Substitutions in an antibody Fv directed at a DHHA1 domain-containing protein

The target was a DHHA1 domain-containing protein from Candidatus Nanohaloarchaea.

Target sequence: MQDEFNEVMDNYENEREIDREKMIIFFELESDFNITSSISTNMSTKTPDWIHLVIQKDEEANISARCQSGRVDLGKLMRKALPEEAVENGAEAGGHAKAAGASMDIEYLDEFKDNFTEIVD

Starting heavy and light chains, each numbered sequentially: VH: EVQLVESGGGLIQPGGSLRLSCAASGLTISEYAMHWVRQAPGKGLEWVSVLDNGGNTAYADSVKGRFTISRNNSKNTLYLQMNSLRAEDTAIYYCARSFWGTIRSWGQGTLVTVSS VL: DIQMTQSPSSVSASVGDRVTITCRASQGISDDLAWYQQKPGKAPQLLIYAAEFLQSGVPPRFSGSGSGTDFTLTITSLQPEDFASYYCQQSYDESPLTFGGGTKVEIK

Structure prediction before any mutation:
Amino acid sequence: MQDEFNEVMDNYENEREIDREKMIIFFELESDFNITSSISTNMSTKTPDWIHLVIQKDEEANISARCQSGRVDLGKLMRKALPEEAVENGAEAGGHAKAAGASMDIEYLDEFKDNFTEIVD
Amino acid sequence: EVQLVESGGGLIQPGGSLRLSCAASGLTISEYAMHWVRQAPGKGLEWVSVLDNGGNTAYADSVKGRFTISRNNSKNTLYLQMNSLRAEDTAIYYCARSFWGTIRSWGQGTLVTVSS
Amino acid sequence: DIQMTQSPSSVSASVGDRVTITCRASQGISDDLAWYQQKPGKAPQLLIYAAEFLQSGVPPRFSGSGSGTDFTLTITSLQPEDFASYYCQQSYDESPLTFGGGTKVEIK
Repeated sequence: MQDEFNEVMDNYENEREIDREKMIIFFELESDFNITSSISTNMSTKTPDWIHLVIQKDEEANISARCQSGRVDLGKLMRKALPEEAVENGAEAGGHAKAAGASMDIEYLDEFKDNFTEIVD
Repeated sequence: EVQLVESGGGLIQPGGSLRLSCAASGLTISEYAMHWVRQAPGKGLEWVSVLDNGGNTAYADSVKGRFTISRNNSKNTLYLQMNSLRAEDTAIYYCARSFWGTIRSWGQGTLVTVSS
Repeated sequence: DIQMTQSPSSVSASVGDRVTITCRASQGISDDLAWYQQKPGKAPQLLIYAAEFLQSGVPPRFSGSGSGTDFTLTITSLQPEDFASYYCQQSYDESPLTFGGGTKVEIK
């Protein structure tokens, strides 16, 4: 687990997706270990005003989000960004202003990302 | 489809021990915070214990030192070891899965009766 | 521990009535409050999470509101299938999770 965490962090700068206007960073990974929360916490410390979404992908997308300054309410954003069809098929979102999470079938991930980006500020 | 199925309840004398099991399907229990919640006959819901996805545990004051929550990841099964049982432990025990503190899935419950 | 005070303990109402159930937390819990419905002899089921969001499949006659310490569950047009007990639960402090004392809704 620590070795996989280190490998992920080595690739972070090259593989992240950035929306500079809205200050959002998406980082997607495919890992069998549950490390998204550790990764999102580590990354968000360095840029506290940015919204960091770390997304673990397999048949489901499991998202960990952090925004340490609290300039947005991540819990509300994550809930609002869920596509209606995803919710009908078991998608979940929860959390607080500075830290939140969501889970959905992988087919809804792109729509979620578009919705999330649109509703940020 | 998520299913949580409790078993191991029954009639036991005060001071006795029981182990409850909760077999899960449709989810991997090690990825979630898993809880035991009980309901005494005719009473409300009372949280008993949690085992979170990081392996941390916590217990209600009324059961600390007597109950132990654990899991077996290869069997995808949650356990509650109950020792030194008392009459006031009589309840239906529910297995529950939460997401950010909200219980999203409940089992059907298993009845524990502690009586002479 | 965060204490949840729920009222009323019971209510009798007719089909079509508006029913209001309240829940008060002993400290601020933001919007970290869920509502559960429990029918006789059955396990509870999630009705509302984060104070206001309906779980999938929950009829729109159910609504939740509030933040901080004071929360409300409203059934705007009571139906026969709504005969059940209702529980609030704070999720702000996850150990322990704490529940309100429950409200039994009886159909006249």

All structures and effects on binding came from computational prediction and were not measured.

Heavy Phe99Leu with light Tyr49Glu/Ser56Lys was strongly disfavored by the calculation relative to the starting design. Heavy Phe99, in CDR-H3, had rested on target strand residues Glu92, Ala93, Gly94, Gly101 and Ala102. Light framework Tyr49 had lain against helical Arg79 of the target, and light Ser56 had grazed Val87 and Glu88. The variant could not be placed reliably. Glycine and alanine leave a flat surface, which plausibly suits a ring better than leucine.

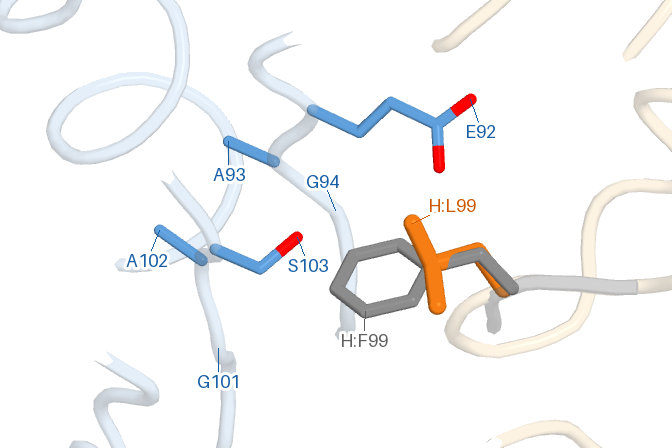
Heavy Phe99Leu near target Glu92, Gly94 and Gly101, with the old side chain gray, the new one orange and target residues blue. Only one of the repeated predictions is pictured each time, with dashes for its possible hydrogen bonds; the text follows the consensus of the predictions, so the two can differ.

Heavy Arg97Ser/Phe99Trp with light Tyr49Met was predicted to weaken binding greatly, and the starting design remained the running best. No dependable complex emerged. Serine could not preserve the salt bridge from heavy Arg97 to target Glu92, and tryptophan may have been too bulky for the neighboring site.

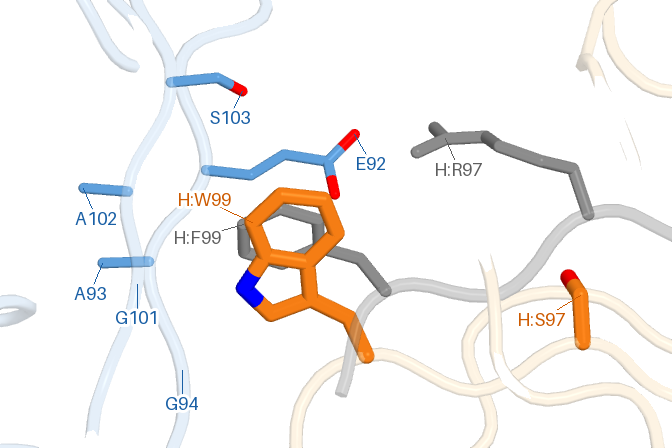
Heavy Arg97Ser/Phe99Trp near target Glu92, Ala93 and Ala102.

Heavy Phe99Trp with light Asp31Glu/Ala50Pro/Phe53Trp was predicted to impair binding severely and was dropped. Light Ala50 and Phe53, in CDR-L2, had both leaned on target Arg79, while light Asp31 had only skirted Lys76 and Arg79. Both the strand and helix contacts were therefore altered, and with the binding mode uncertain, neither could be singled out.

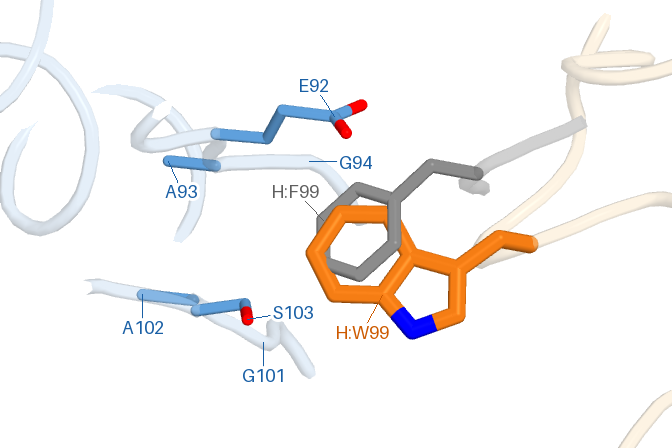
Heavy Phe99Trp near target Glu92, Gly94 and Gly101.

Light Asp32Leu/Phe53Tyr was favored by the calculation and became the running best. In CDR-L1, leucine replaced a hydrogen bond to target loop residue His96 with nonpolar contact. Light Tyr92 also settled against His96 and gained a backbone hydrogen bond to it. Light Tyr53 kept the aromatic contact with target Arg79. Fuller enclosure of the histidine may have helped, although the substitutions were not tested separately.

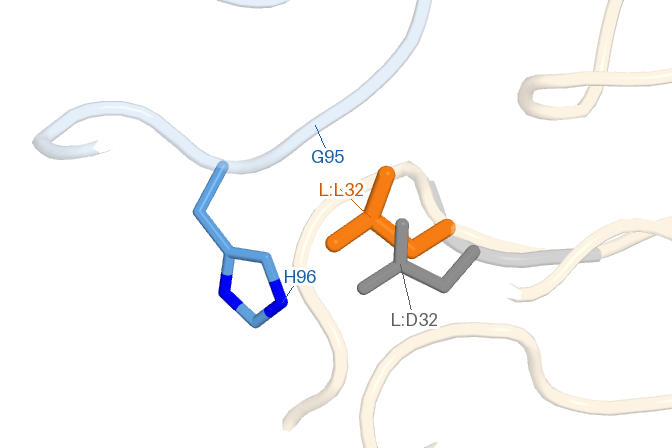
Light Asp32Leu near target Gly95 and His96.

Heavy Glu31Asp with light Leu32Asp/Tyr49Asp was predicted to strengthen binding and was carried forward. Heavy Asp31, in CDR-H1, formed a hydrogen bond to target Asn34, where glutamate had made no lasting contact. Light Asp32 recovered its hydrogen bond to His96, and heavy Trp100 gained contact with that histidine as light Tyr92 lost its hold. Light Asp49 formed a salt bridge with target Arg79, while light Asp31 lost one. A carboxylate at light position 49 plausibly complemented the arginine well, even though heavy Arg104 now brought a like charge nearby.

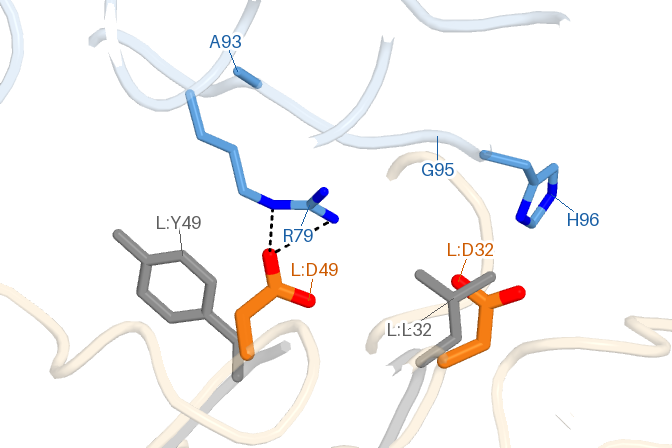
Light Leu32Asp/Tyr49Asp near target Arg79 and His96.

Heavy Gly54Asp with light Ser56Leu/Ser91Thr/Pro96His was predicted to improve binding, giving a new running best. Light Leu56, in CDR-L2, lay against helical Glu88 of the target, which serine had only brushed. Light Glu94 gained a hydrogen bond to target His96, and heavy Arg104 lost contact with Glu92. Light Thr91 remained marginal, and neither heavy Asp54 nor light His96 engaged the target consistently. The added leucine surface and the hydrogen bond were possible sources of the gain.

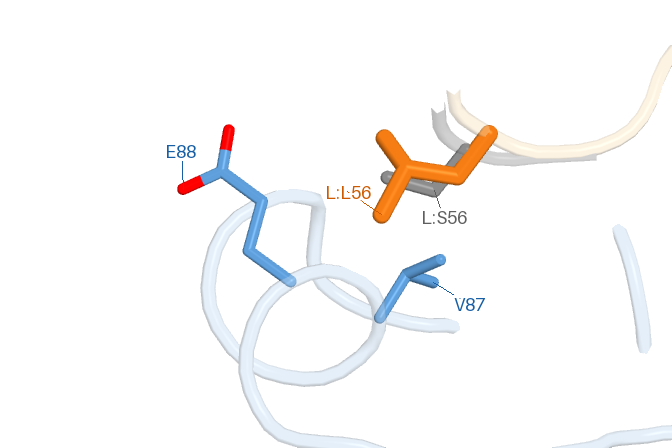
Light Ser56Leu near target Val87 and Glu88.

Heavy Trp100Leu with light Tyr53Trp/Thr91His was heavily disfavored by the calculation and was not kept. Heavy Trp100 had covered target Gly94, Gly95, His96, Ala99, Ala100 and Gly101, whereas leucine reached only Gly94 and Gly101. Light His91 made no stable contact, and the light Glu94 hydrogen bond disappeared. Light Trp53 spread across target Lys76, Arg79 and Lys80, and light Glu52 paired with Lys76, but these gains apparently could not offset losses that included the broad indole contact.

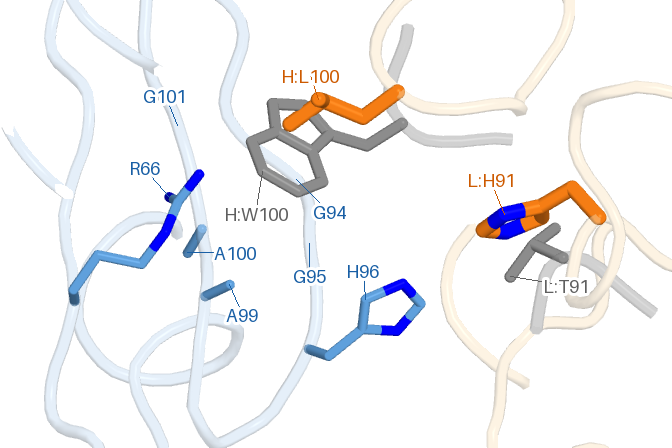
Heavy Trp100Leu and light Thr91His near target Gly94, His96 and Gly101.

Heavy Phe99Met with light Ala50Leu/Tyr92Arg was predicted to weaken binding sharply and was set aside. Its placement on the target was unreliable. Methionine lacked the flat face that phenylalanine had presented to the strands, leucine added bulk beside target Arg79, and arginine added charge at the fringe of His96. Any of these could have contributed.

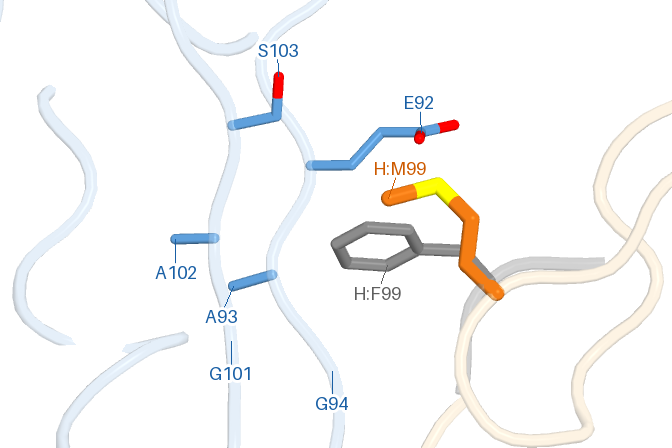
Heavy Phe99Met, with the variant overlaid on the earlier design's pose, near target Glu92, Gly94 and Gly101.

Heavy Phe99Val with light Asp32Glu was predicted to impair binding greatly, leaving the running best unchanged. No trustworthy arrangement was found. Valine was probably too short to span the strand surface, and the longer glutamate may have disturbed the hydrogen bond that light Asp32 had made to target His96.

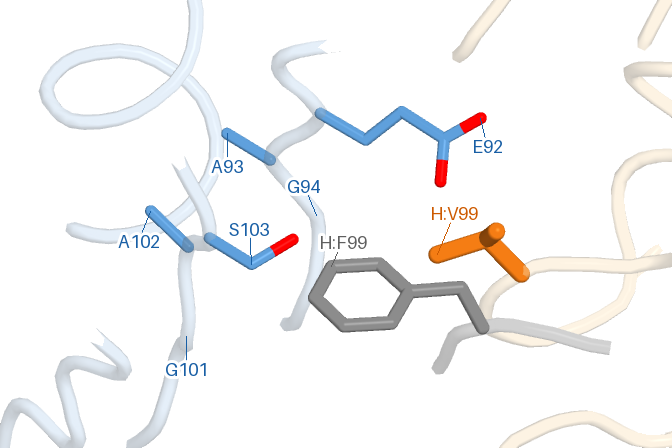
Heavy Phe99Val near target Ala93, Gly94 and Ala102.

Heavy Asn53Asp/Phe99Ile with light Asp31Ser/Glu94Asp was strongly disfavored by the calculation and was discarded. Heavy Ile99 retained only target Glu92, giving up the glycine and alanine surface. The shorter light Asp94 lost the hydrogen bond to His96, and heavy Asp53 lost a faint contact with Asn34. Light Ser31 removed a like charge near target Asp73 and hydrogen-bonded to Lys76, but this evidently did not compensate.

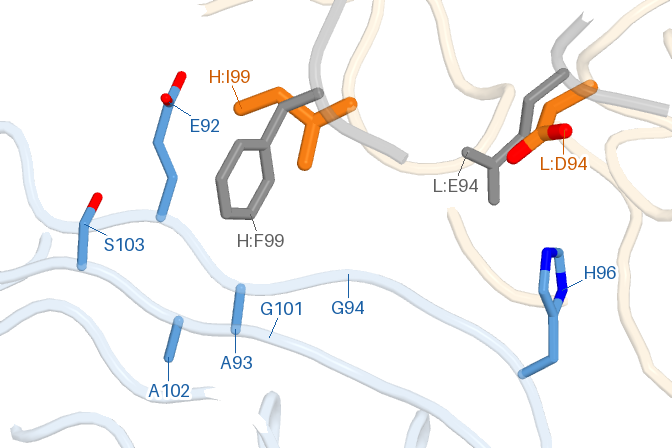
Heavy Phe99Ile and light Glu94Asp near target Glu92, His96 and Gly101.

Heavy Arg97Tyr with light Asp49Asn was predicted to weaken binding substantially and was not retained. The variant had no well-defined position on the target. Both substitutions removed a charge from a salt bridge, to target Glu92 and Arg79 respectively, suggesting that at least one of these pairs mattered.

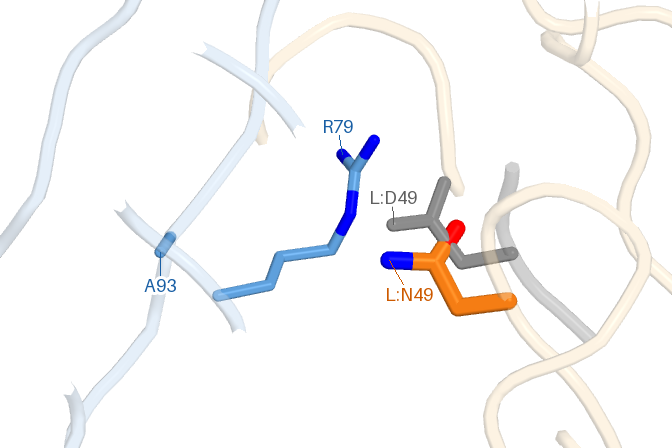
Light Asp49Asn near target Arg79 and Ala93.

Heavy Arg104Tyr with light Tyr53Asp was predicted to impair binding markedly, so the running best stood. Heavy Tyr104 kept the hydrogen bond to the target Ala93 backbone, gained contact with Glu92 and removed the like charge near Arg79. Light Asp31 also gained a salt bridge to Lys76. Light Asp53, however, scarcely reached Arg79. Loss of the ring lying against that arginine was the most visible cost, though it was not isolated.

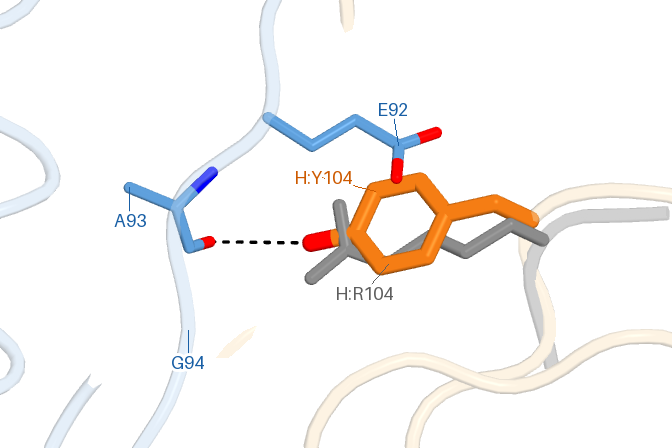
Heavy Arg104Tyr near target Glu92, Ala93 and Gly94.

Heavy Asn53Asp/Phe99Trp with light Asp49Asn/Tyr92Leu was strongly disfavored by the calculation and was dropped, with no credible complex obtained. Heavy Asn53 and light Tyr92 had been peripheral, so the enlarged ring on the target strands and the neutralized partner of Arg79 were the likelier causes.

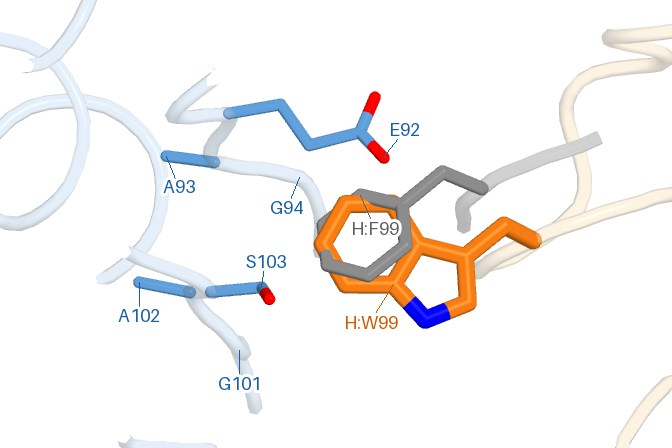
Heavy Phe99Trp near target Ala93, Gly101 and Ala102.

Heavy Phe99Met with light Ala50Asn/Leu56Asp/Tyr92Arg was predicted to weaken binding greatly and was not adopted. Heavy Met99 touched only target Glu92 and Ala102. Light Asp56 lost the contact with Glu88, perhaps through charge repulsion, and light Arg92 remained at the edge of His96. Light Asn50 added hydrogen bonds to Arg79 and the Gly95 backbone, but these seemingly did not make up for the lost nonpolar contact.

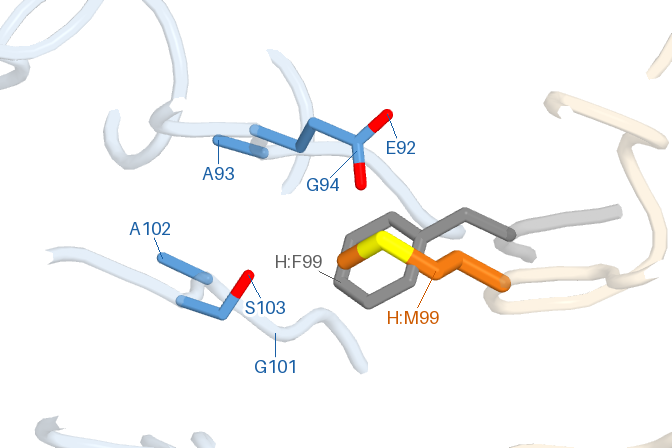
Heavy Phe99Met near target Glu92 and Ala102.

Heavy Asn53Phe/Phe99Leu with light Asp32Ala was predicted to impair binding severely and was set aside. Its binding mode was unresolved. The variant put bulk near target Asn34, removed the ring from the strands and deleted the light Asp32 side chain's partnership with His96, and these effects could not be separated.

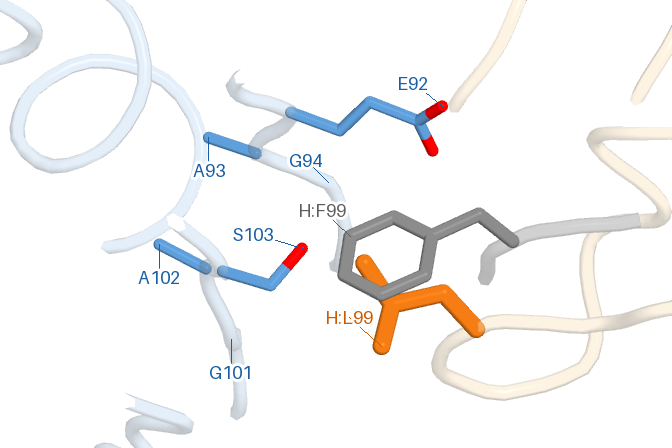
Heavy Phe99Leu near target Gly94, Gly101 and Ala102.

Heavy Asp31Glu with light Thr91Ser was predicted to leave binding essentially unchanged, and the running best was kept. Heavy Asp31 no longer held target Asn34 in the running best, and glutamate made no lasting contact either. Both side chains at light position 91 only grazed His96, and light Leu56 gained contact with Val87. Both reversions thus appeared to fall at tolerant positions.

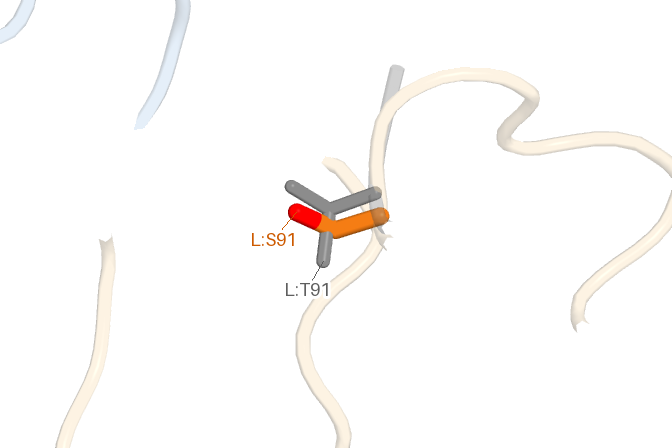
Light Thr91Ser, with no target residue near enough to be drawn.

The best design overall carried heavy Glu31Asp/Gly54Asp and light Tyr49Asp/Phe53Tyr/Ser56Leu/Ser91Thr/Pro96His. Its interface was modelled with confidence, and it was predicted to bind far better than the starting design.

Final sequences: VH: EVQLVESGGGLIQPGGSLRLSCAASGLTISDYAMHWVRQAPGKGLEWVSVLDNDGNTAYADSVKGRFTISRNNSKNTLYLQMNSLRAEDTAIYYCARSFWGTIRSWGQGTLVTVSS VL: DIQMTQSPSSVSASVGDRVTITCRASQGISDDLAWYQQKPGKAPQLLIDAAEYLQLGVPPRFSGSGSGTDFTLTITSLQPEDFASYYCQQTYDESHLTFGGGTKVEIK

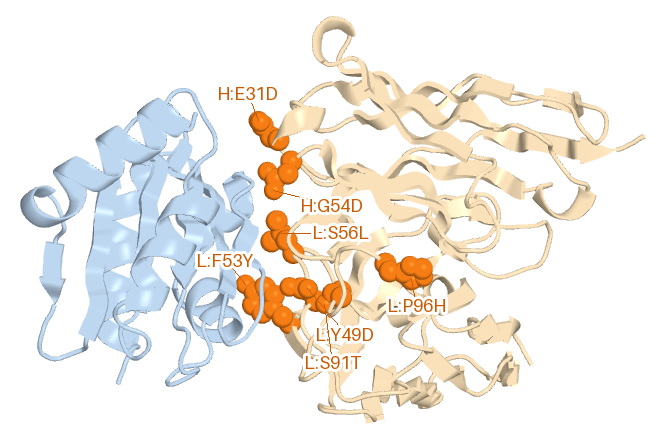
The final complex, with the target pale blue, the binder pale orange and side chains that differ from the start as orange spheres.

Taken together, the predictions favored heavy Phe99 and Trp100 as flat aromatic cover for the target's glycine- and alanine-rich strands and adjoining loop, with heavy Arg97 paired to Glu92 and heavy Arg104 bonded to the Ala93 backbone. Around target Arg79, they favored the carboxylate of light Asp49, a small light Ala50 and a ring at light position 53. Target His96 was served by hydrogen bonds from light Asp32 and Glu94, although leucine at light position 32 also appeared in a favored variant. Light Leu56 added nonpolar contact with target Glu88. Since substitutions were always combined, these assignments remained inferences. The predictions argued against replacing heavy Phe99, whether by an aliphatic residue or by tryptophan, as well as against shrinking heavy Trp100, neutralizing the salt bridges or trading aromatic coverage for peripheral polar contacts.